# Fitting a minibinder to a CesT family chaperone

The target, a CesT family type III secretion system chaperone from Paraburkholderia strydomiana, offers a site where aliphatic and aromatic side chains lie among charged and polar ones. A binder must cover the greasy surface without stranding polar groups away from water.

Target sequence: MDIDYYRPLIEALCATVGLPDADHMLDKRLIKVEGFDIRLDHFNDDTGLHIVFELGAVAPERMLDMYRLMLEANVLVYAQDKAQLGVDRGTGNSVLLVRAELPELTGETLADLLAHYAKHGRYWQQNIFRATDGQYQAVVSDASVWIRA

Starting binder: GYEEPFEEFLKDIEEAFENGANPADISYIASQAYFLIRRAKKQATPEMLEKLKALKKKYEGDEKNQKLKDILDIAIEAFES

This is the structural model for those sequences.
């Protein structure tokens, strides 16, 4: 199939938000929204778009506790959402991954989606990735698992 | 501190009750509750619990926003323990 959903969508996004350089964005597959770095992963024979919000690196000594926290949040927070927390094998960074379908998006709905999940990403950064050591220990030291009744 | 994220949670969940919430908004509010609950044993106050219960009472008749009511109930349970 020769249909290119990706280029028209990125051009529409740039028009919607007033950015002039769609070719640069298409080439780099990277954008910055409200100070947050976002990667766009699209494979030519697939209508899926993976939108990757970089949350940050995790120190080796914190990995077990932080990854458990992220896995728990996937169950408790994101179970009914198209977003999920994960680890990018290539960079080792923790990410918020949002899956979307290219044909279902417009420039306007993509811009809205990016803004919404950038807010999520900043909240995770503030609470764990950029938290003080004391705030971090308060979050990860609870041995109990919060499960919805 | 803990008070600022708590007050932001109250504001956001009340706005969601009043204006409606899409799934991304609900998940955002759930993430706020998730972090507050994990810190509640050491940092929650009786005044915070009273504010949560007042909010629950204000919206107890709401039939549209069951997911928000569930989030609020989970937070109250954590703050009571």
């Amino acid at each position: 199939m020769d249909i290119d959903y990706y280029r028209p969508l990125i051009e529409a996004l740039c028009a919607t938000v007033g950015l002039p350089d769609a070719d640069h964005m298409l080439d780099k597959r990277l954008i910055k929204v409200e100070g947050f770095d976002i990667r766009l992963d699209h494979f030519n024979d697939d209508t899926g778009l993976h939108i990757v919000f970089e949350l940050g690196a995790v120190a080796p000594e914190r990995m077990l506790d932080m990854y458990r926290l992220m896995l728990e949040a996937n169950v408790l927070v994101y179970a009914q959402d198209k977003a999920q927390l994960g680890v990018d094998r290539g960079t080792g960074n923790s990410v918020l991954l949002v899956r979307a379908e290219l044909p279902e998006l417009t420039g306007e709905t993509l811009a809205d989606l990016l803004a919404h999940y950038a807010k999520h990403g900043r909240y995770w950064q503030q609470n764990i990735f950029r938290a003080t050591d004391g705030q971090y220990q308060a979050v990860v030291s609870d041995a109990s698992v919060w499960i919805r009744a | 501190g803990y008070e600022e994220p708590f007050e932001e949670f109250l504001k956001d969940i009340e706005e969601a009750f009043e204006n409606g919430a899409n799934p991304a908004d609900i998940s955002y509010i759930a993430s706020q509750a998730y972090f507050l609950i994990r810190r509640a044993k050491k940092q929650a106050t009786p005044e915070m619990l009273e504010k949560l219960k007042a909010l629950k009472k204000k919206y107890e008749g709401d039939e549209k926003n069951q997911k928000l009511k569930d989030i609020l109930d989970i937070a109250i349970e954590a703050f009571e323990s």

All structures and binding effects here are computed, not measured. Each round mutates the parent, the best binder so far, which initially meets the target through its helix 2.

## Along helix 2

Problem, round 1. Binder Y34 lies against target L69, A73, L76, V77 and W124, and hydrogen bonds to E72 and the L69 backbone. What does Y34Q do?

Solution. Predicted affinity is much lower, and no reliable pose emerges. Glutamine can hydrogen bond, but probably cannot replace a ring in this hydrophobic pocket.

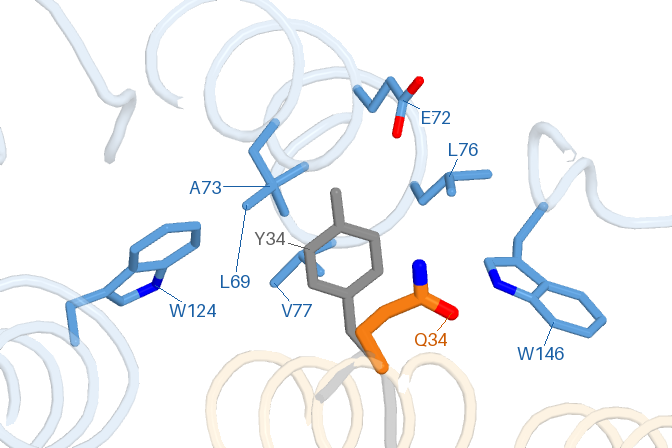
Y34Q laid onto the parent's pose near target L69, E72 and V77, with the old side chain gray, the new one orange and target residues blue. Each close-up shows one of several predicted models, with close polar atoms joined by dashes; the description keeps to bonds found in a majority of the models.

Problem, round 2. Binder R38 forms a salt bridge with target E72, hydrogen bonds to the V139 backbone and touches L69, V139 and W146. Binder I37 and I71 have no lasting contacts. How does I37L/R38G/I71R fare?

Solution. Predicted affinity falls sharply, leaving the placement uncertain. Losing arginine for helix-weakening glycine is a plausible cause, though not isolated.

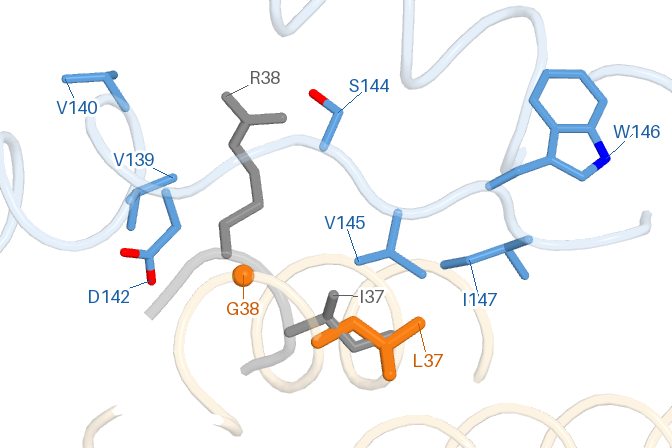
R38G and I37L near target V139, W146 and I147.

Problem, round 3. Binder A30 rests against target V77. What follows from A30Y?

Solution. Predicted affinity is lower, without a dependable pose. There may be too little room for a ring.

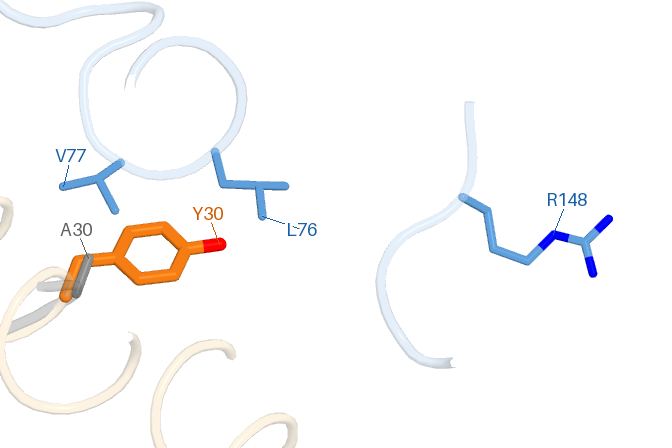
A30Y beside target L76, V77 and R148.

Problem, round 4. Binder F35 nestles among target Y123, W124, N127 and V139. What does the added hydroxyl of F35Y do?

Solution. The result is much lower predicted affinity and an unresolved pose. The hydroxyl probably crowds the pocket or is buried without a partner.

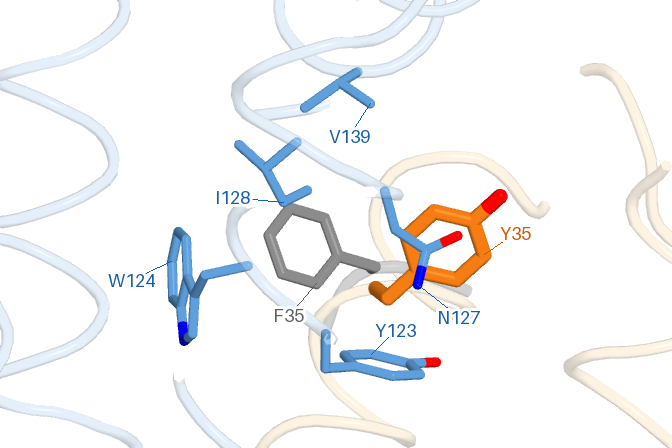
F35Y among target Y123, W124, N127 and V139.

Problem, round 5. Binder Y28 covers target K119, H120 and Y123. How does Y28H compare?

Solution. Predicted affinity drops steeply, and the binder cannot be placed reliably. The smaller, more polar ring likely covers this surface poorly. The starting binder remains the parent.

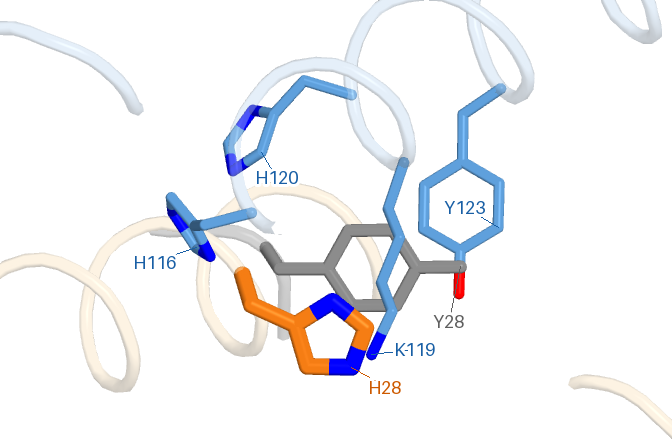
Y28H near target K119, H120 and Y123.

## Around target Y123 and E72

Problem, round 6. Binder S31 only grazes target V77, Y123 and W124. What happens with S31L?

Solution. Predicted affinity is much higher, and this becomes the parent. Leucine meets target H120, Y123 and W124, apparently filling an aromatic-lined hollow. Binder N22 gains a hydrogen bond to target H116, while binder Y34 leaves target W124.

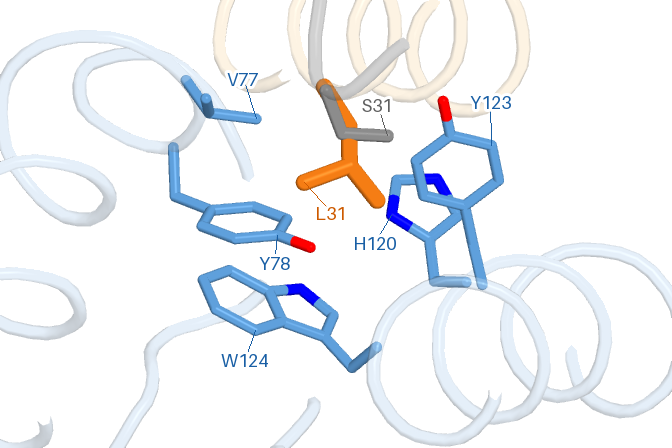
S31L beside target H120, Y123 and W124.

Problem, round 7. Binder R38 touches target L69 and bonds with E72 and the V139 backbone. What is the effect of R38Y?

Solution. Predicted affinity is far lower. Tyrosine leans on target V139 but makes neither polar link, and binder F35 loses target W124. Arginine's charge and reach seem to matter more than bulk.

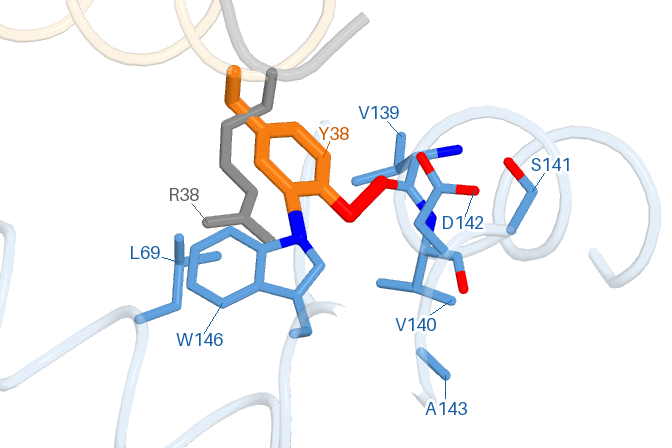
R38Y near target L69, V139 and W146.

Problem, round 8. Binder D25 hydrogen bonds to target H116, binder L31 meets target H120, Y123 and W124, and binder Q32 touches target Y123. How does D25E/L31I/Q32L fare?

Solution. A large fall in predicted affinity follows. Glutamate touches target H116 without the hydrogen bond, isoleucine trades W124 for V77 and Y78, and the new leucine keeps Y123. Isoleucine's branching may fit poorly, but any of these mutations could contribute.

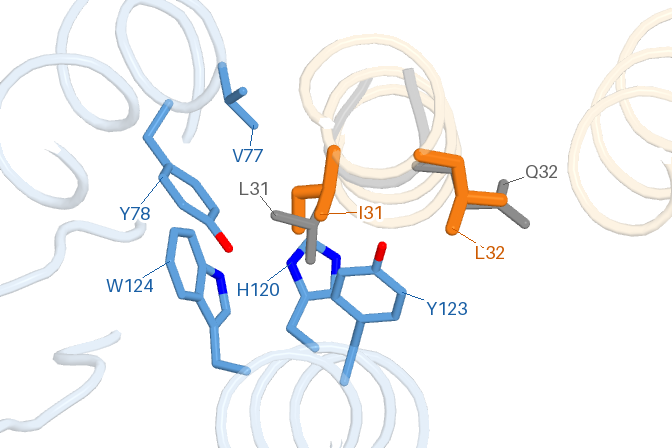
L31I and Q32L near target V77, Y78, Y123 and W124.

Problem, round 9. Binder N22, in a loop, and S27 hydrogen bond to target H116 and D81 respectively. Binder F35 fills its pocket, now including target I128. What does N22K/S27D/F35V do?

Solution. Predicted affinity is much lower, with no trustworthy pose. Aspartate could repel target D81, and valine could leave the pocket underfilled; the effects cannot be separated.

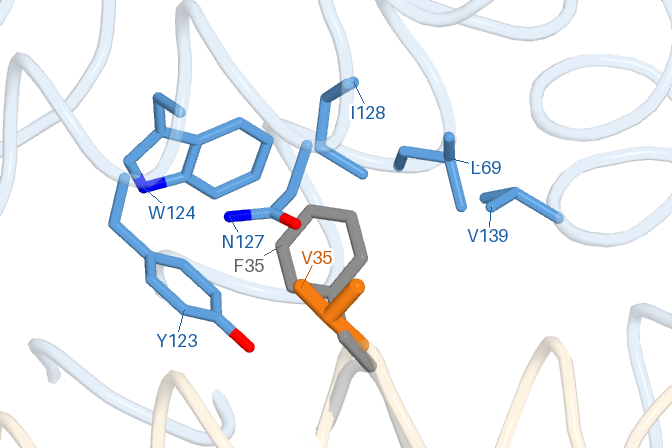
F35V near target Y123, W124, I128 and V139.

Problem, round 10. Binder N22 bonds to target H116, while binder L31 and F35 share target Y123 and W124. What comes of N22D/L31K/F35Y?

Solution. Predicted affinity falls a long way, and the pose is again uncertain. F35Y was already costly alone, and burying lysine's charge may add to that. The S31L binder stays the parent.

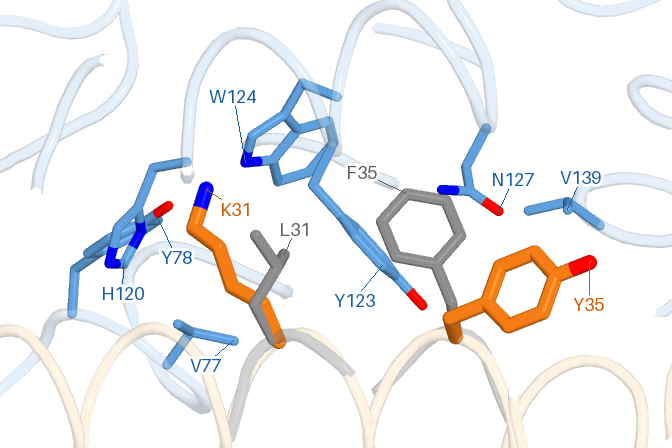
F35Y and L31K laid onto the parent's pose near target H120, Y123 and W124.

## The pockets and their rim

Problem, round 11. Binder A24 touches target H116 and Y117, its backbone bonding to H120. Binder Y34 hydrogen bonds within the pocket at target L69 and E72, and binder I74, on helix 4, has no regular partner. What does A24E/Y34F/I74Q do?

Solution. Predicted affinity is higher, so all three mutations carry forward. Glutamate forms a salt bridge with target K82, phenylalanine keeps the pocket contacts without the hydrogen bonds, and glutamine reaches target I147. Binder N22 and D25 lose their bonds to target H116. No mutation earns sole credit, but the tyrosine hydroxyl appears dispensable.

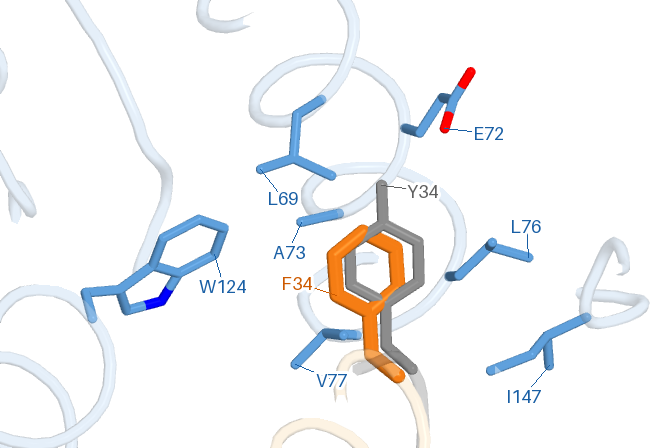
Y34F among target L69, E72, A73, L76 and V77.

Problem, round 12. Binder A33 has no consistent contact, binder I37 now touches target V145, and binder R39 lies along target A138 and V139. How does A33V/I37F/R39W compare?

Solution. It has far lower predicted affinity. Valine and phenylalanine both meet target I147, and tryptophan meets N127 and V139. These contacts do not explain the loss.

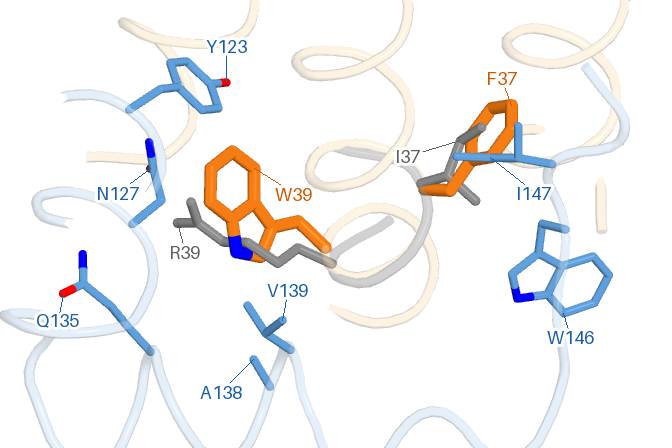
R39W and I37F near target N127, V139 and I147.

Problem, round 13. Binder E24 pairs with target K82, binder S27 bonds to target D81, and binder Y28 covers target K119, H120 and Y123. What follows from E24S/S27T/Y28F?

Solution. Predicted affinity is about unchanged, and the parent is kept. The salt bridge goes, threonine retains the hydrogen bond while adding target V77 and Y78, and phenylalanine covers what tyrosine did. Neither the bridge nor the ring's hydroxyl looks essential, though gains and losses may cancel.

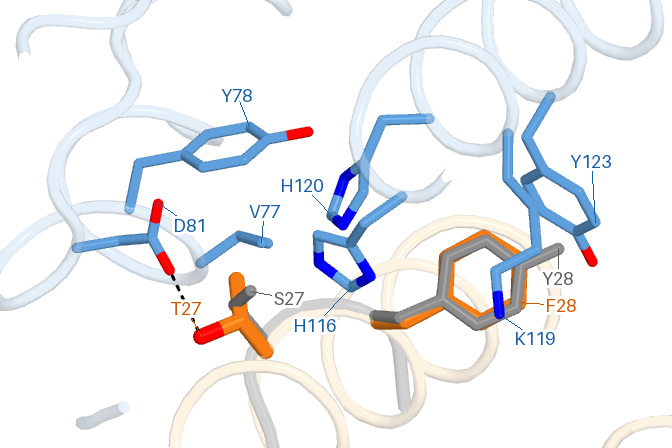
Y28F and S27T near target D81, K119, H120 and Y123.

Problem, round 14. Binder L31 sits by target W124, binder F34 by target L69 and V77, and binder Q74 by target I147. What does L31N/F34N/Q74S do?

Solution. Predicted affinity is much lower. Binder N31 keeps only target W124, binder N34 leaves its pocket for target W146 and I147, and serine still touches I147. Polar amides probably suit neither hydrophobic site, echoing Y34Q.

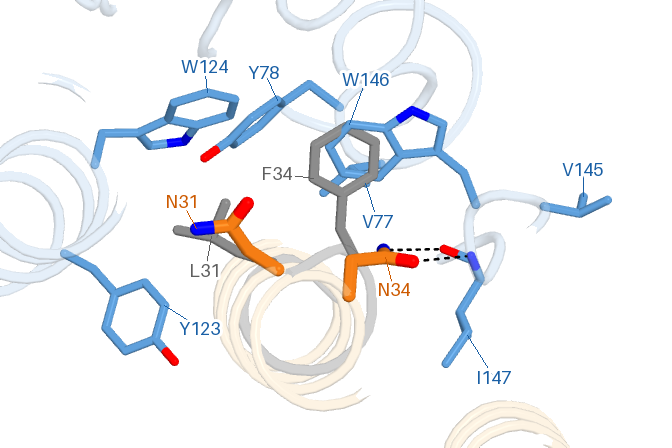
F34N and L31N near target W124, W146 and I147.

Problem, round 15. Binder E24 pairs with target K82, binder R39 touches target A138 and V139, and binder Q74 meets target I147. How does E24A/R39G/Q74F fare?

Solution. Predicted affinity goes down. Alanine regains its original contacts but lacks the salt bridge, while glycine and phenylalanine make no persistent contact. Since round 13 tolerated losing the bridge, the other mutations may matter more.

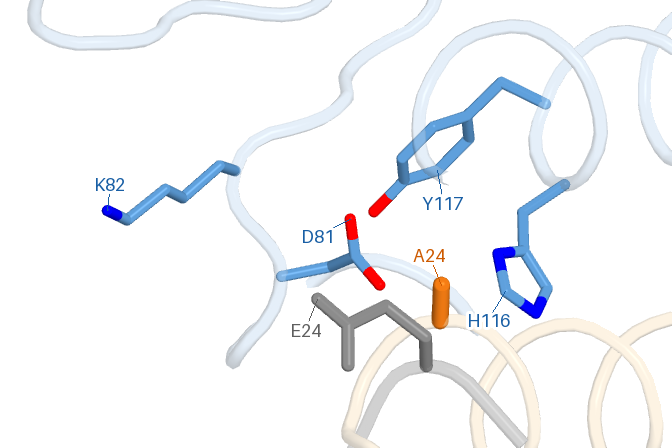
E24A near target K82, H116 and Y117.

## The target's aromatic face and the binder's helix 4

Problem, round 16. Binder L31 lies against target H120, Y123 and W124. What is the effect of L31A?

Solution. Predicted affinity is lower. Alanine just brushes target V77, Y78 and Y123, suggesting that the hollow needs leucine's size as well as a nonpolar group.

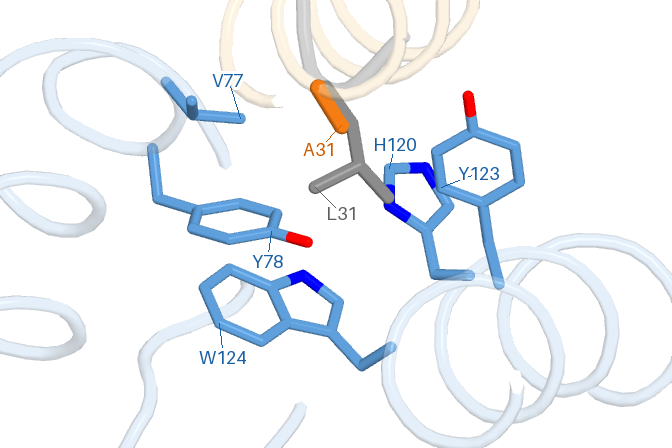
L31A beside target V77, Y78 and Y123.

Problem, round 17. Binder Q32 touches target Y123. What happens with Q32V?

Solution. This variant has lower predicted affinity. Valine keeps target Y123, but binder Y28 loses it. A side chain branched so near the backbone may disturb the helix or its neighbors' fit.

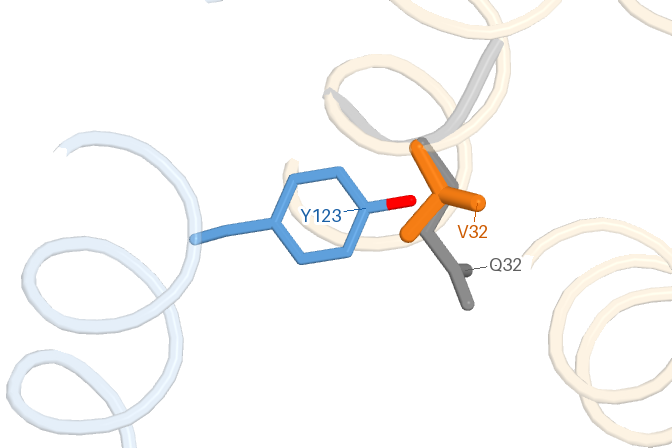
Q32V beside target Y123.

Problem, round 18. Binder Y28, L31 and F35 all meet target Y123, and the latter two also meet W124. What does Y28L/L31S/F35V do?

Solution. Predicted affinity drops greatly. Leucine shifts toward target H116, serine makes only glancing contact, and valine keeps just N127 and I128. All three leave target Y123, so lost coverage is the likely cause, consistent with round 6.

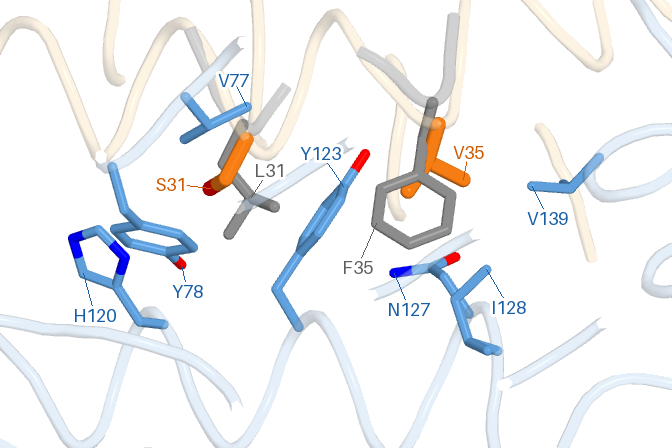
F35V and L31S near target Y123, N127 and I128.

Problem, round 19. On binder helix 4, K67 grazes target A149, Q74 touches target I147, and A78 has no stable contact. How does K67H/Q74M/A78L compare?

Solution. Predicted affinity is far lower. Histidine hydrogen bonds to target Q80, methionine meets L76, and leucine skims V145. Meanwhile binder F35, I37 and R39 lose target I128, V145 and A138 respectively, so helix 2 may sit less well.

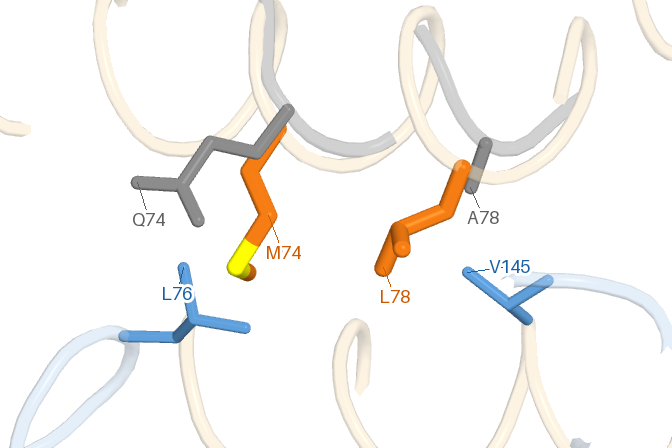
Q74M and A78L near target L76 and V145, with the parent laid onto the new pose.

## The whole interface

The best design comes from round 11 and carries A24E/S31L/Y34F/I74Q. Its modelled interface is confident, and its predicted affinity is much higher than the starting binder's.

Final binder: GYEEPFEEFLKDIEEAFENGANPEDISYIALQAFFLIRRAKKQATPEMLEKLKALKKKYEGDEKNQKLKDILDQAIEAFES

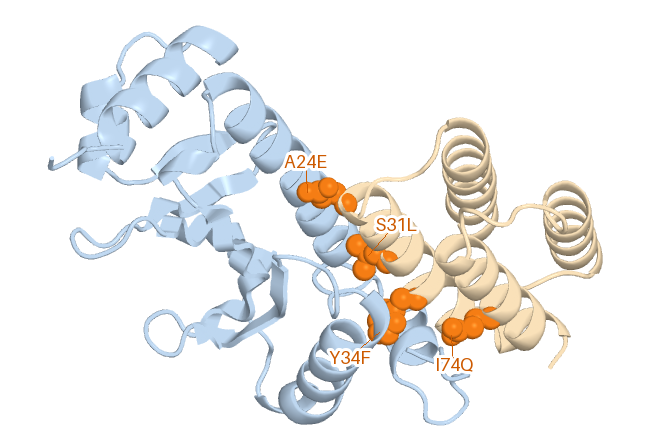
The final complex, with the target pale blue, the binder pale orange and side chains that differ from the start as orange spheres.

The predictions favor a hydrophobic stripe along binder helix 2. Position 28 suits tyrosine or phenylalanine over target K119, H120 and Y123. Position 31 suits leucine against target H120, Y123 and W124, the clearest single gain. Position 34 wants a ring by target L69, A73, L76 and V77, and position 35 wants phenylalanine between target W124 and V139.

Around that stripe, they favor binder R38 pairing with target E72 and the V139 backbone, a small residue at binder 30, glutamine at 32, and serine or threonine at 27 facing target D81. Binder E24 and Q74 add rim contacts whose separate value is unproven.

The predictions discourage smaller or polar replacements at binder 28, 31 and 34, a hydroxyl on the ring at 35, a bulky ring at 30, and removing the arginine at 38. New contacts at the rim are no guarantee of higher predicted affinity.